The target is a plasmid stabilization protein from Planctomycetota.

Target sequence: MTYTVVWKPAAEDELARMWTDAADRAAVTAAANDIDRLLGSSPHDQGESRSGAVRVMFLHPLGVFFHTEDEDRIVSVLRVWRVT

Starting nanobody binder, numbered sequentially rather than by an antibody scheme: QVQLQESGGGLVQAGGSLRLSCAASGNIHSSSSAGWYRQAPGKEREFVAAIYTDGSTKYADSVKGRFTISRDNAKNTVYLQMNSLKPEDTAVYYCASPIYFYWGQGTQVTVSS

Computed backbone of the complex, before any changes:
Amino acid sequence: MTYTVVWKPAAEDELARMWTDAADRAAVTAAANDIDRLLGSSPHDQGESRSGAVRVMFLHPLGVFFHTEDEDRIVSVLRVWRVT
Amino acid sequence: QVQLQESGGGLVQAGGSLRLSCAASGNIHSSSSAGWYRQAPGKEREFVAAIYTDGSTKYADSVKGRFTISRDNAKNTVYLQMNSLKPEDTAVYYCASPIYFYWGQGTQVTVSS
């Protein structure tokens, strides 16, 4: 891994609330794990530019907004939501 | 990486109390969200309680008023205080953190009538 992935408080709580009663908890966990891994290894290959340095990435059933700080080797996950 | 370790389970008589602990270690921030889940034999794992990064909490209806989730951010530990225990509370209790994608190994709680 070349980047440290940090899930910001808003994203952490959005994911936790999805988990509480999810019928598809295994799918949510698998997608979140894969997002974390991909952003940790190759964040610039993921998603599309949205605004400024913020990018959007989809990995069913999740979408995330993230920001990469190359100088510090940090990727911040800013928001996460369920894609229907 | 993060590791979760549950403790505090055991055998208790109905009406008794237990306090479960979930200690997190590794690369974790001090205000992480966390939750407790339980699984009785032959049943699906069900939600018990959650504490979020802003300190708000949520409880399953079956435990409201009897169980309290809390967090000690300095110790990276989440607690579940279980009062007025019933035989129906018998289960393996798991703590979980969705952003660390990890369940603990579980701690057995057995409530005898």

All structures and binding effects described here are predicted by computation, not measured in a laboratory.

## Mutant 1

What do Ser97Thr and Ile99Val do in the binder's CDR3 loop?

Prediction: Computed binding is about the same, so the starting design remains the parent sequence. Position 97 makes no lasting target contact either way, and the smaller Val99 still rests against target Trp7 and Glu12. Binder Ser33 loses a hydrogen bond to Glu12 at no evident net cost.

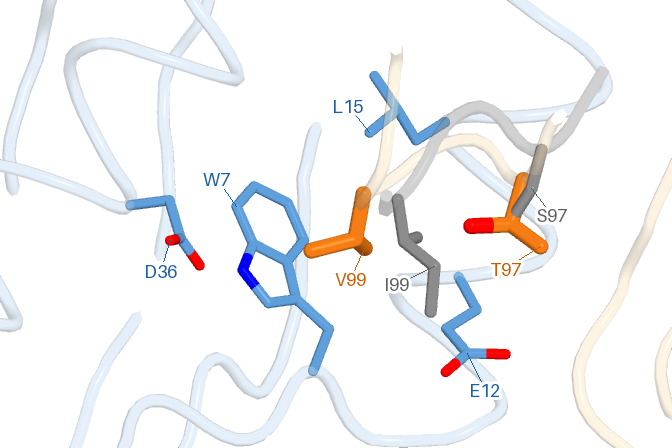
Ile99Val and Ser97Thr near target Trp7, Glu12, Leu15 and Asp36, with old side chains gray, new ones orange and target residues blue. The close-ups each come from a single predicted structure, whose polar contacts are dashed; the description keeps to bonds found in a majority of the models.

## Mutant 2

Does Tyr100Arg, which adds a positive charge to CDR3, make a difference?

Prediction: Affinity is expected to hold level, and the mutation is not kept. Neither side chain engages the target steadily, so the charge has no partner here.

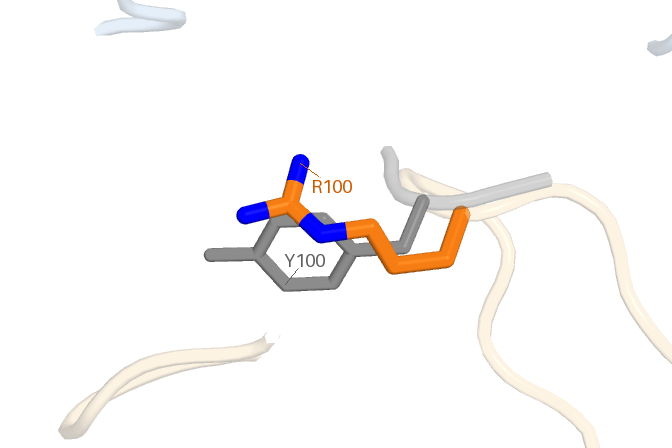
Tyr100Arg, with no target residue close enough to draw.

## Mutant 3

How does CDR2 respond to Tyr52Ile with Thr53Lys?

Prediction: The calculation disfavors the pair and cannot place the mutant reliably. In the parent sequence, which stays, Tyr52 lies across target Asp13, Ala16 and Arg17, while Thr53 hydrogen-bonds to Asp13. Losing either the broad ring or the short hydroxyl side chain could be responsible.

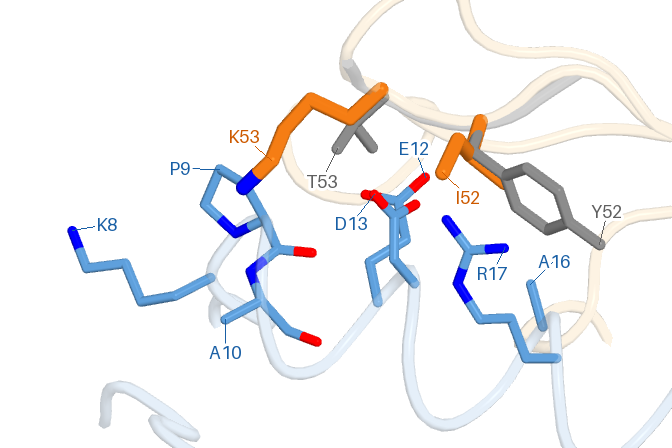
Tyr52Ile and Thr53Lys laid onto the earlier pose, near target Glu12, Asp13, Ala16 and Arg17.

## Mutant 4

What follows from Ser31His in CDR1 plus Tyr52Arg in CDR2?

Prediction: Computed binding goes down, the binder's position becomes uncertain, and both mutations are dropped. Ser31 has no stable target contact to lose, so suspicion falls on replacing the Tyr52 ring, although this pair cannot settle the matter.

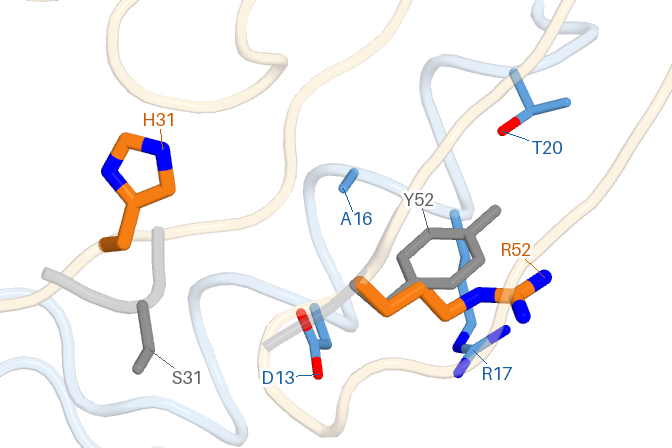
Tyr52Arg and Ser31His laid onto the earlier pose, near target Asp13, Ala16, Arg17 and Thr20.

## Mutant 5

What about a larger side chain in CDR1, through Ser32His?

Prediction: No real change in affinity is expected, and the parent sequence stands. Histidine, like serine, only grazes target Glu12.

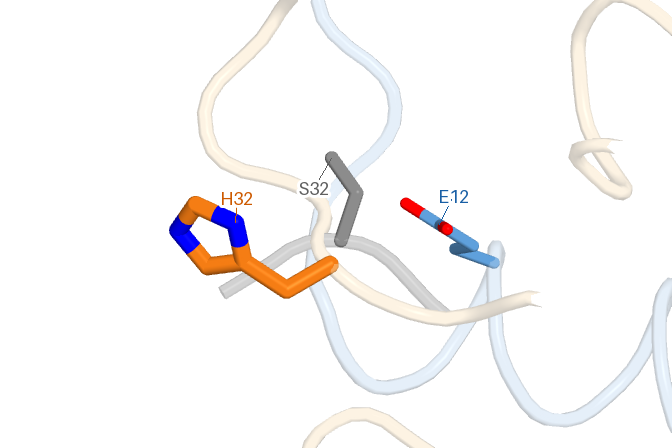
Ser32His beside target Glu12.

## Mutant 6

What happens when Ser33Pro in CDR1 joins Ile99His and Tyr100Arg in CDR3?

Prediction: The combination is predicted to improve binding and becomes the parent sequence. Pro33 trades serine's hydrogen bonds with target Glu12 for packing along Glu12, Asp13 and Ala16 of that helix. His99 keeps isoleucine's contacts with target Trp7 and Glu12, and Arg100 now forms a salt bridge with target Asp36. Since Tyr100Arg alone was neutral, its companions may help position it, but no single mutation can be credited.

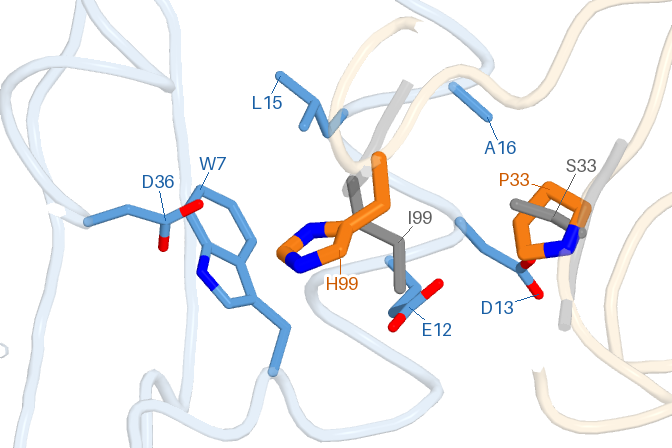
Ile99His and Ser33Pro near target Trp7, Glu12, Asp13, Ala16 and Asp36.

## Mutant 7

How does Tyr52Arg fare by itself in this background?

Prediction: It is expected to reduce affinity sharply, with no dependable binding arrangement, and is discarded. This time the substitution is isolated. A flexible, charged chain probably cannot replace a flat ring over target Ala16, and target Arg17 may repel it.

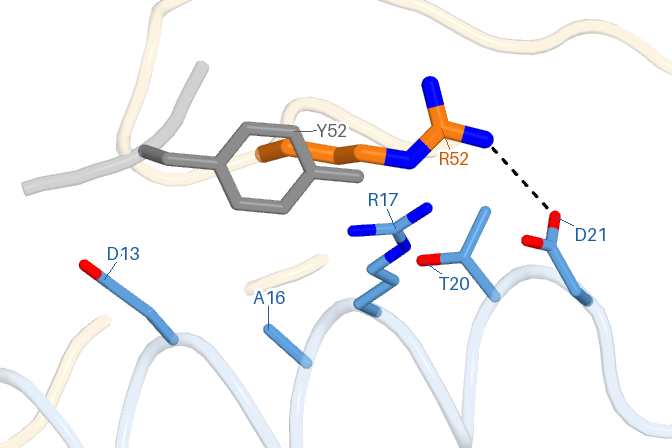
Tyr52Arg near target Asp13, Ala16, Arg17, Thr20 and Asp21.

## Mutant 8

What is the effect of Ala50Thr, Thr53Ala and Asp54His, all in CDR2?

Prediction: The set is predicted to impair binding and is not adopted. Binder Ala50 has no regular target contact. Replacing Asp54 removes a like charge near target Asp13, but Ala53 lacks the hydroxyl with which threonine hydrogen-bonds to that residue. The loss may outweigh any relief, though the modelled complex is too uncertain to tell.

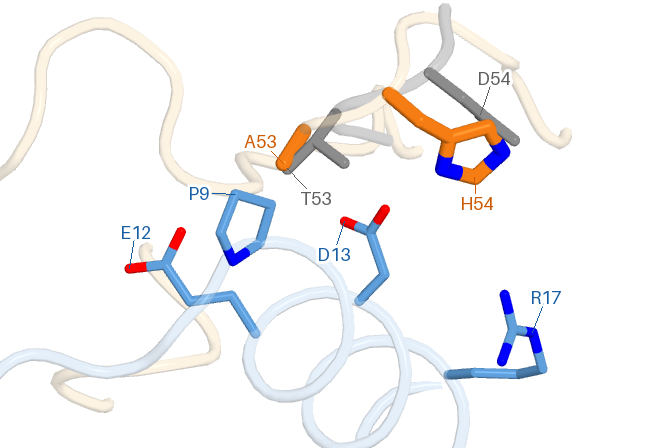
Thr53Ala and Asp54His near target Pro9, Glu12, Asp13 and Arg17.

## Mutant 9

Where do Ser32Arg in CDR1 and Tyr52Phe in CDR2 lead?

Prediction: Computed binding goes up, and both enter the parent sequence. Arg32 reaches target Glu12 to form a salt bridge where serine only brushed it. Phe52 has less contact with target Asp13 but keeps a ring on Ala16 and Arg17, suggesting that the tyrosine hydroxyl is dispensable. Binder Asp54 also gains a salt bridge with Arg17. How the two mutations share the gain is unknown.

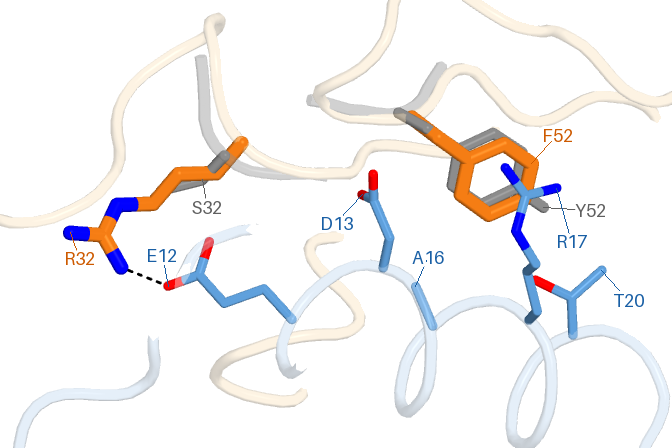
Tyr52Phe and Ser32Arg near target Glu12, Asp13, Ala16 and Arg17.

## Mutant 10

What does the small, polar side chain of Phe52Asn do in CDR2?

Prediction: The calculation strongly disfavors it and finds no trustworthy placement, so Phe52 stays. Asparagine presumably covers too little of target Ala16 and Arg17. As it is uncharged, charge repulsion cannot be the whole story at this position.

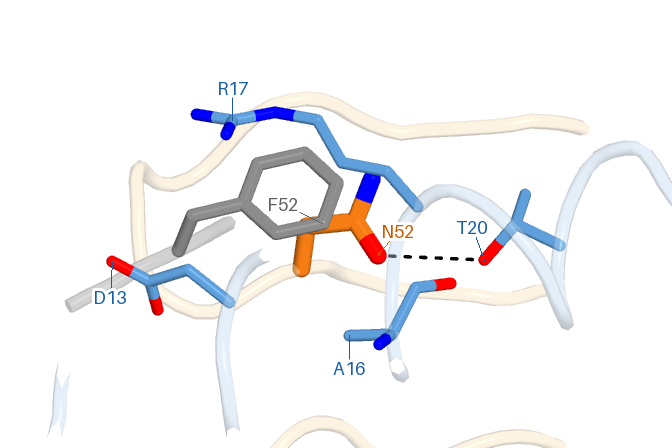
Phe52Asn near target Asp13, Ala16, Arg17 and Thr20.

## Mutant 11

What if CDR3 sheds two side chains, through Pro98Gly and Phe101Gly?

Prediction: The pair is expected to enhance affinity and is carried forward. Pro98 had packed against target Ala16 and Trp19, and Phe101 against Trp19, Thr29, Ala32 and Asn33, whereas the glycines only skim the target. Elsewhere, binder Tyr37 meets target Arg25, Thr53 meets Pro9, and Lys58 hydrogen-bonds to Thr20, while the Asp54 salt bridge disappears. A slimmer, more flexible loop may let the whole binder settle differently.

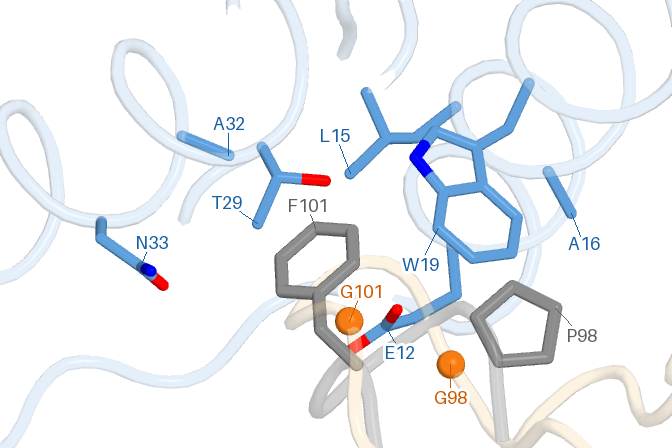
Phe101Gly and Pro98Gly near target Ala16, Trp19, Thr29, Ala32 and Asn33.

## Mutant 12

How do Lys58Arg in CDR2 and Arg100Lys and Gly101Glu in CDR3 play out?

Prediction: Computed binding falls, leaving the parent sequence in place. Arg58 preserves lysine's bonds to target Thr20 and Asp21, and Glu101 only skims target Thr29, as glycine does. Lys100, however, loses arginine's salt bridges to target Glu12 and Asp36. That is the likeliest cost, despite some gains elsewhere, since arginine's broad charged tip is better able to span two carboxylates.

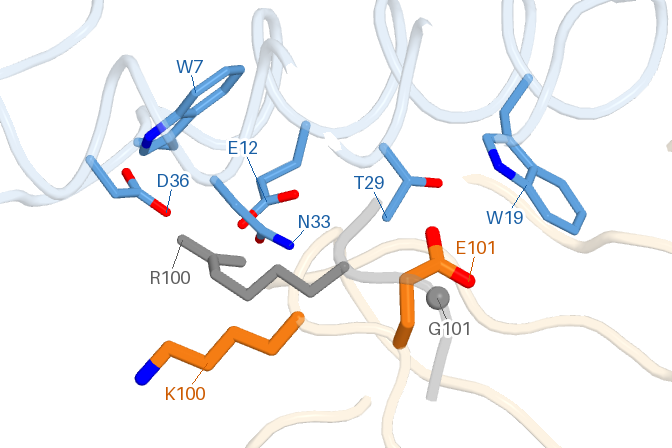
Arg100Lys and Gly101Glu near target Trp7, Glu12, Thr29 and Asp36.

## Mutant 13

Does Ser31Val in CDR1 matter?

Prediction: It is favored by the calculation and joins the parent sequence. Neither residue touches the target consistently, so direct contacts do not explain the gain. The interface shifts instead: binder Asp54 gains a backbone hydrogen bond with target Asp13 and regains its salt bridge with Arg17, and binder Gly98 hydrogen-bonds to target Trp19. The contacts gained in mutant 11 fade.

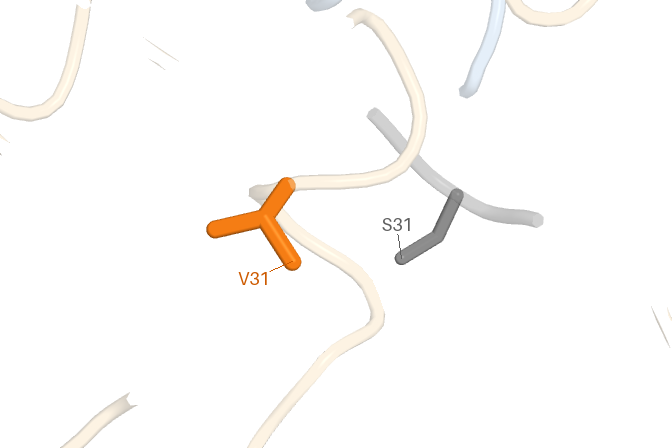
Ser31Val, with the old binder laid onto the new pose and no target residue close enough to draw.

## Mutant 14

What comes of pairing Phe52Arg with Asp54Gly in CDR2?

Prediction: Computed binding drops steeply, no convincing complex emerges, and neither mutation is kept. The binder gives up both the ring over target Asp13, Ala16 and Arg17 and the Asp54 salt bridge to Arg17. Given mutant 7, Arg52 alone could account for this.

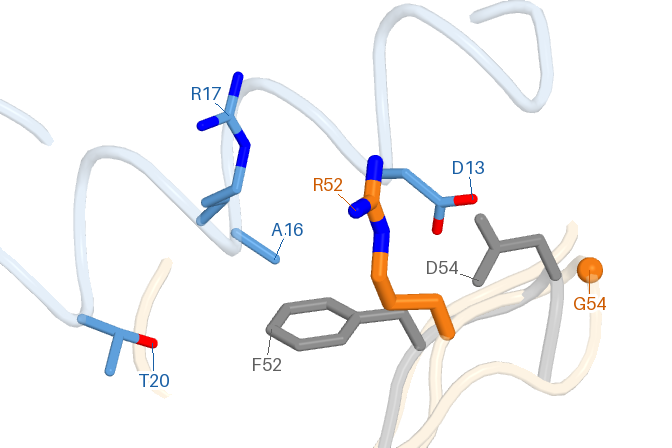
Phe52Arg and Asp54Gly near target Asp13, Ala16, Arg17 and Thr20.

## Mutant 15

How are two tyrosines received, Phe52Tyr in CDR2 and Gly98Tyr in CDR3?

Prediction: They are predicted to impair binding severely and are set aside. Tyr52 contacts the same target residues as phenylalanine. Tyr98 presses against target Ala16 and Trp19, but glycine's backbone hydrogen bonds to Trp19 and Thr29 vanish, as does binder His99's packing against Ala16 and Trp19. Bulk at position 98 is the likelier cause, perhaps by displacing the loop.

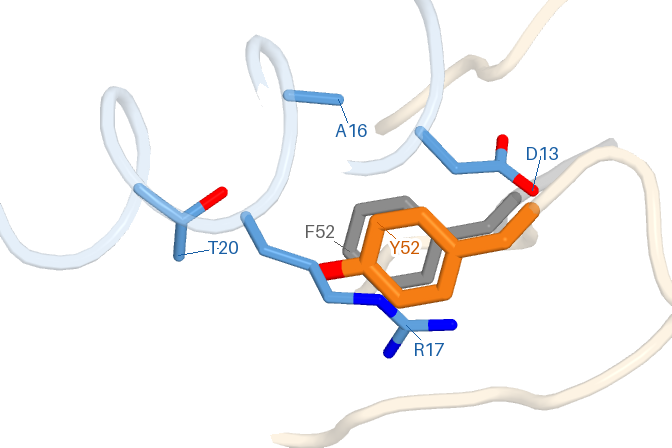
Phe52Tyr near target Asp13, Ala16, Arg17 and Thr20.

## Mutant 16

What results from Pro33Leu in CDR1 with Gly101Ala in CDR3?

Prediction: A large loss of affinity is expected, with the binder's placement unresolved, so the parent sequence is retained. Leucine may crowd target Glu12 and Ala16, where proline fits compactly, or alanine may restrict CDR3 near target Thr29. The two effects cannot be separated.

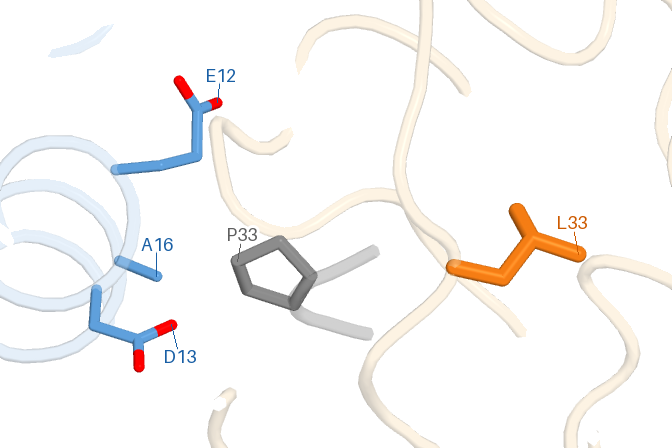
Pro33Leu laid onto the earlier pose, near target Glu12, Asp13 and Ala16.

## What the target asks of a binder

The best design overall is mutant 13, which carries Ser31Val, Ser32Arg, Ser33Pro, Tyr52Phe, Pro98Gly, Ile99His, Tyr100Arg and Phe101Gly. Its predicted binding is far better than the starting design's, and its interface is modelled with confidence.

Final sequence: QVQLQESGGGLVQAGGSLRLSCAASGNIHSVRPAGWYRQAPGKEREFVAAIFTDGSTKYADSVKGRFTISRDNAKNTVYLQMNSLKPEDTAVYYCASGHRGYWGQGTQVTVSS

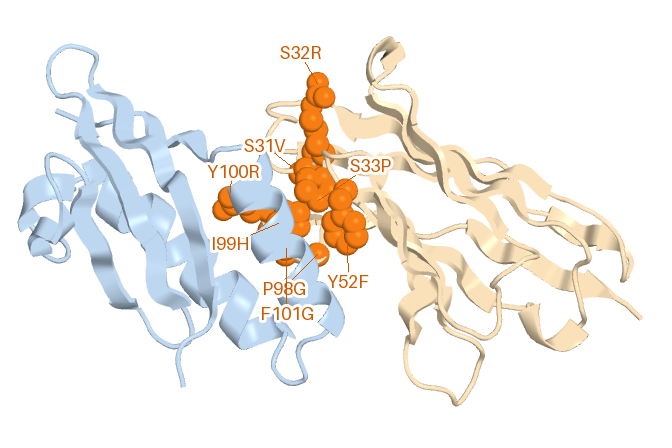
The whole final complex, with the target pale blue, the binder pale orange and side chains that differ from the start as orange spheres.

The predictions favor a binder that covers the target helix from Glu12 to Asp21. Binder position 52 needs an aromatic ring over target Ala16 and Arg17, with compact Pro33 nearby. Polar partners surround them: binder Thr53 for target Asp13, Asp54 and Ser56 for Arg17, and Lys58 for Asp21. In the framework, binder Tyr37 and Trp103 pack against target Trp19, and Phe47 against Thr20.

In CDR3, the calculations favor glycines at 98 and 101, which appear to let the backbone reach target Trp19 and Thr29. His99 lies against target Leu15, Ala16 and Trp19 and hydrogen-bonds to Glu12, while Arg100 bridges target Glu12 and Asp36. In CDR1, Val31 is favored without a direct contact, and Arg32's salt bridge does not persist in the final model.

The clearest thing to avoid is arginine or asparagine at binder position 52. Bulk at 33 or 98, lysine at 100 and loss of the Thr53 hydroxyl also look unfavorable, though each appears only alongside other mutations.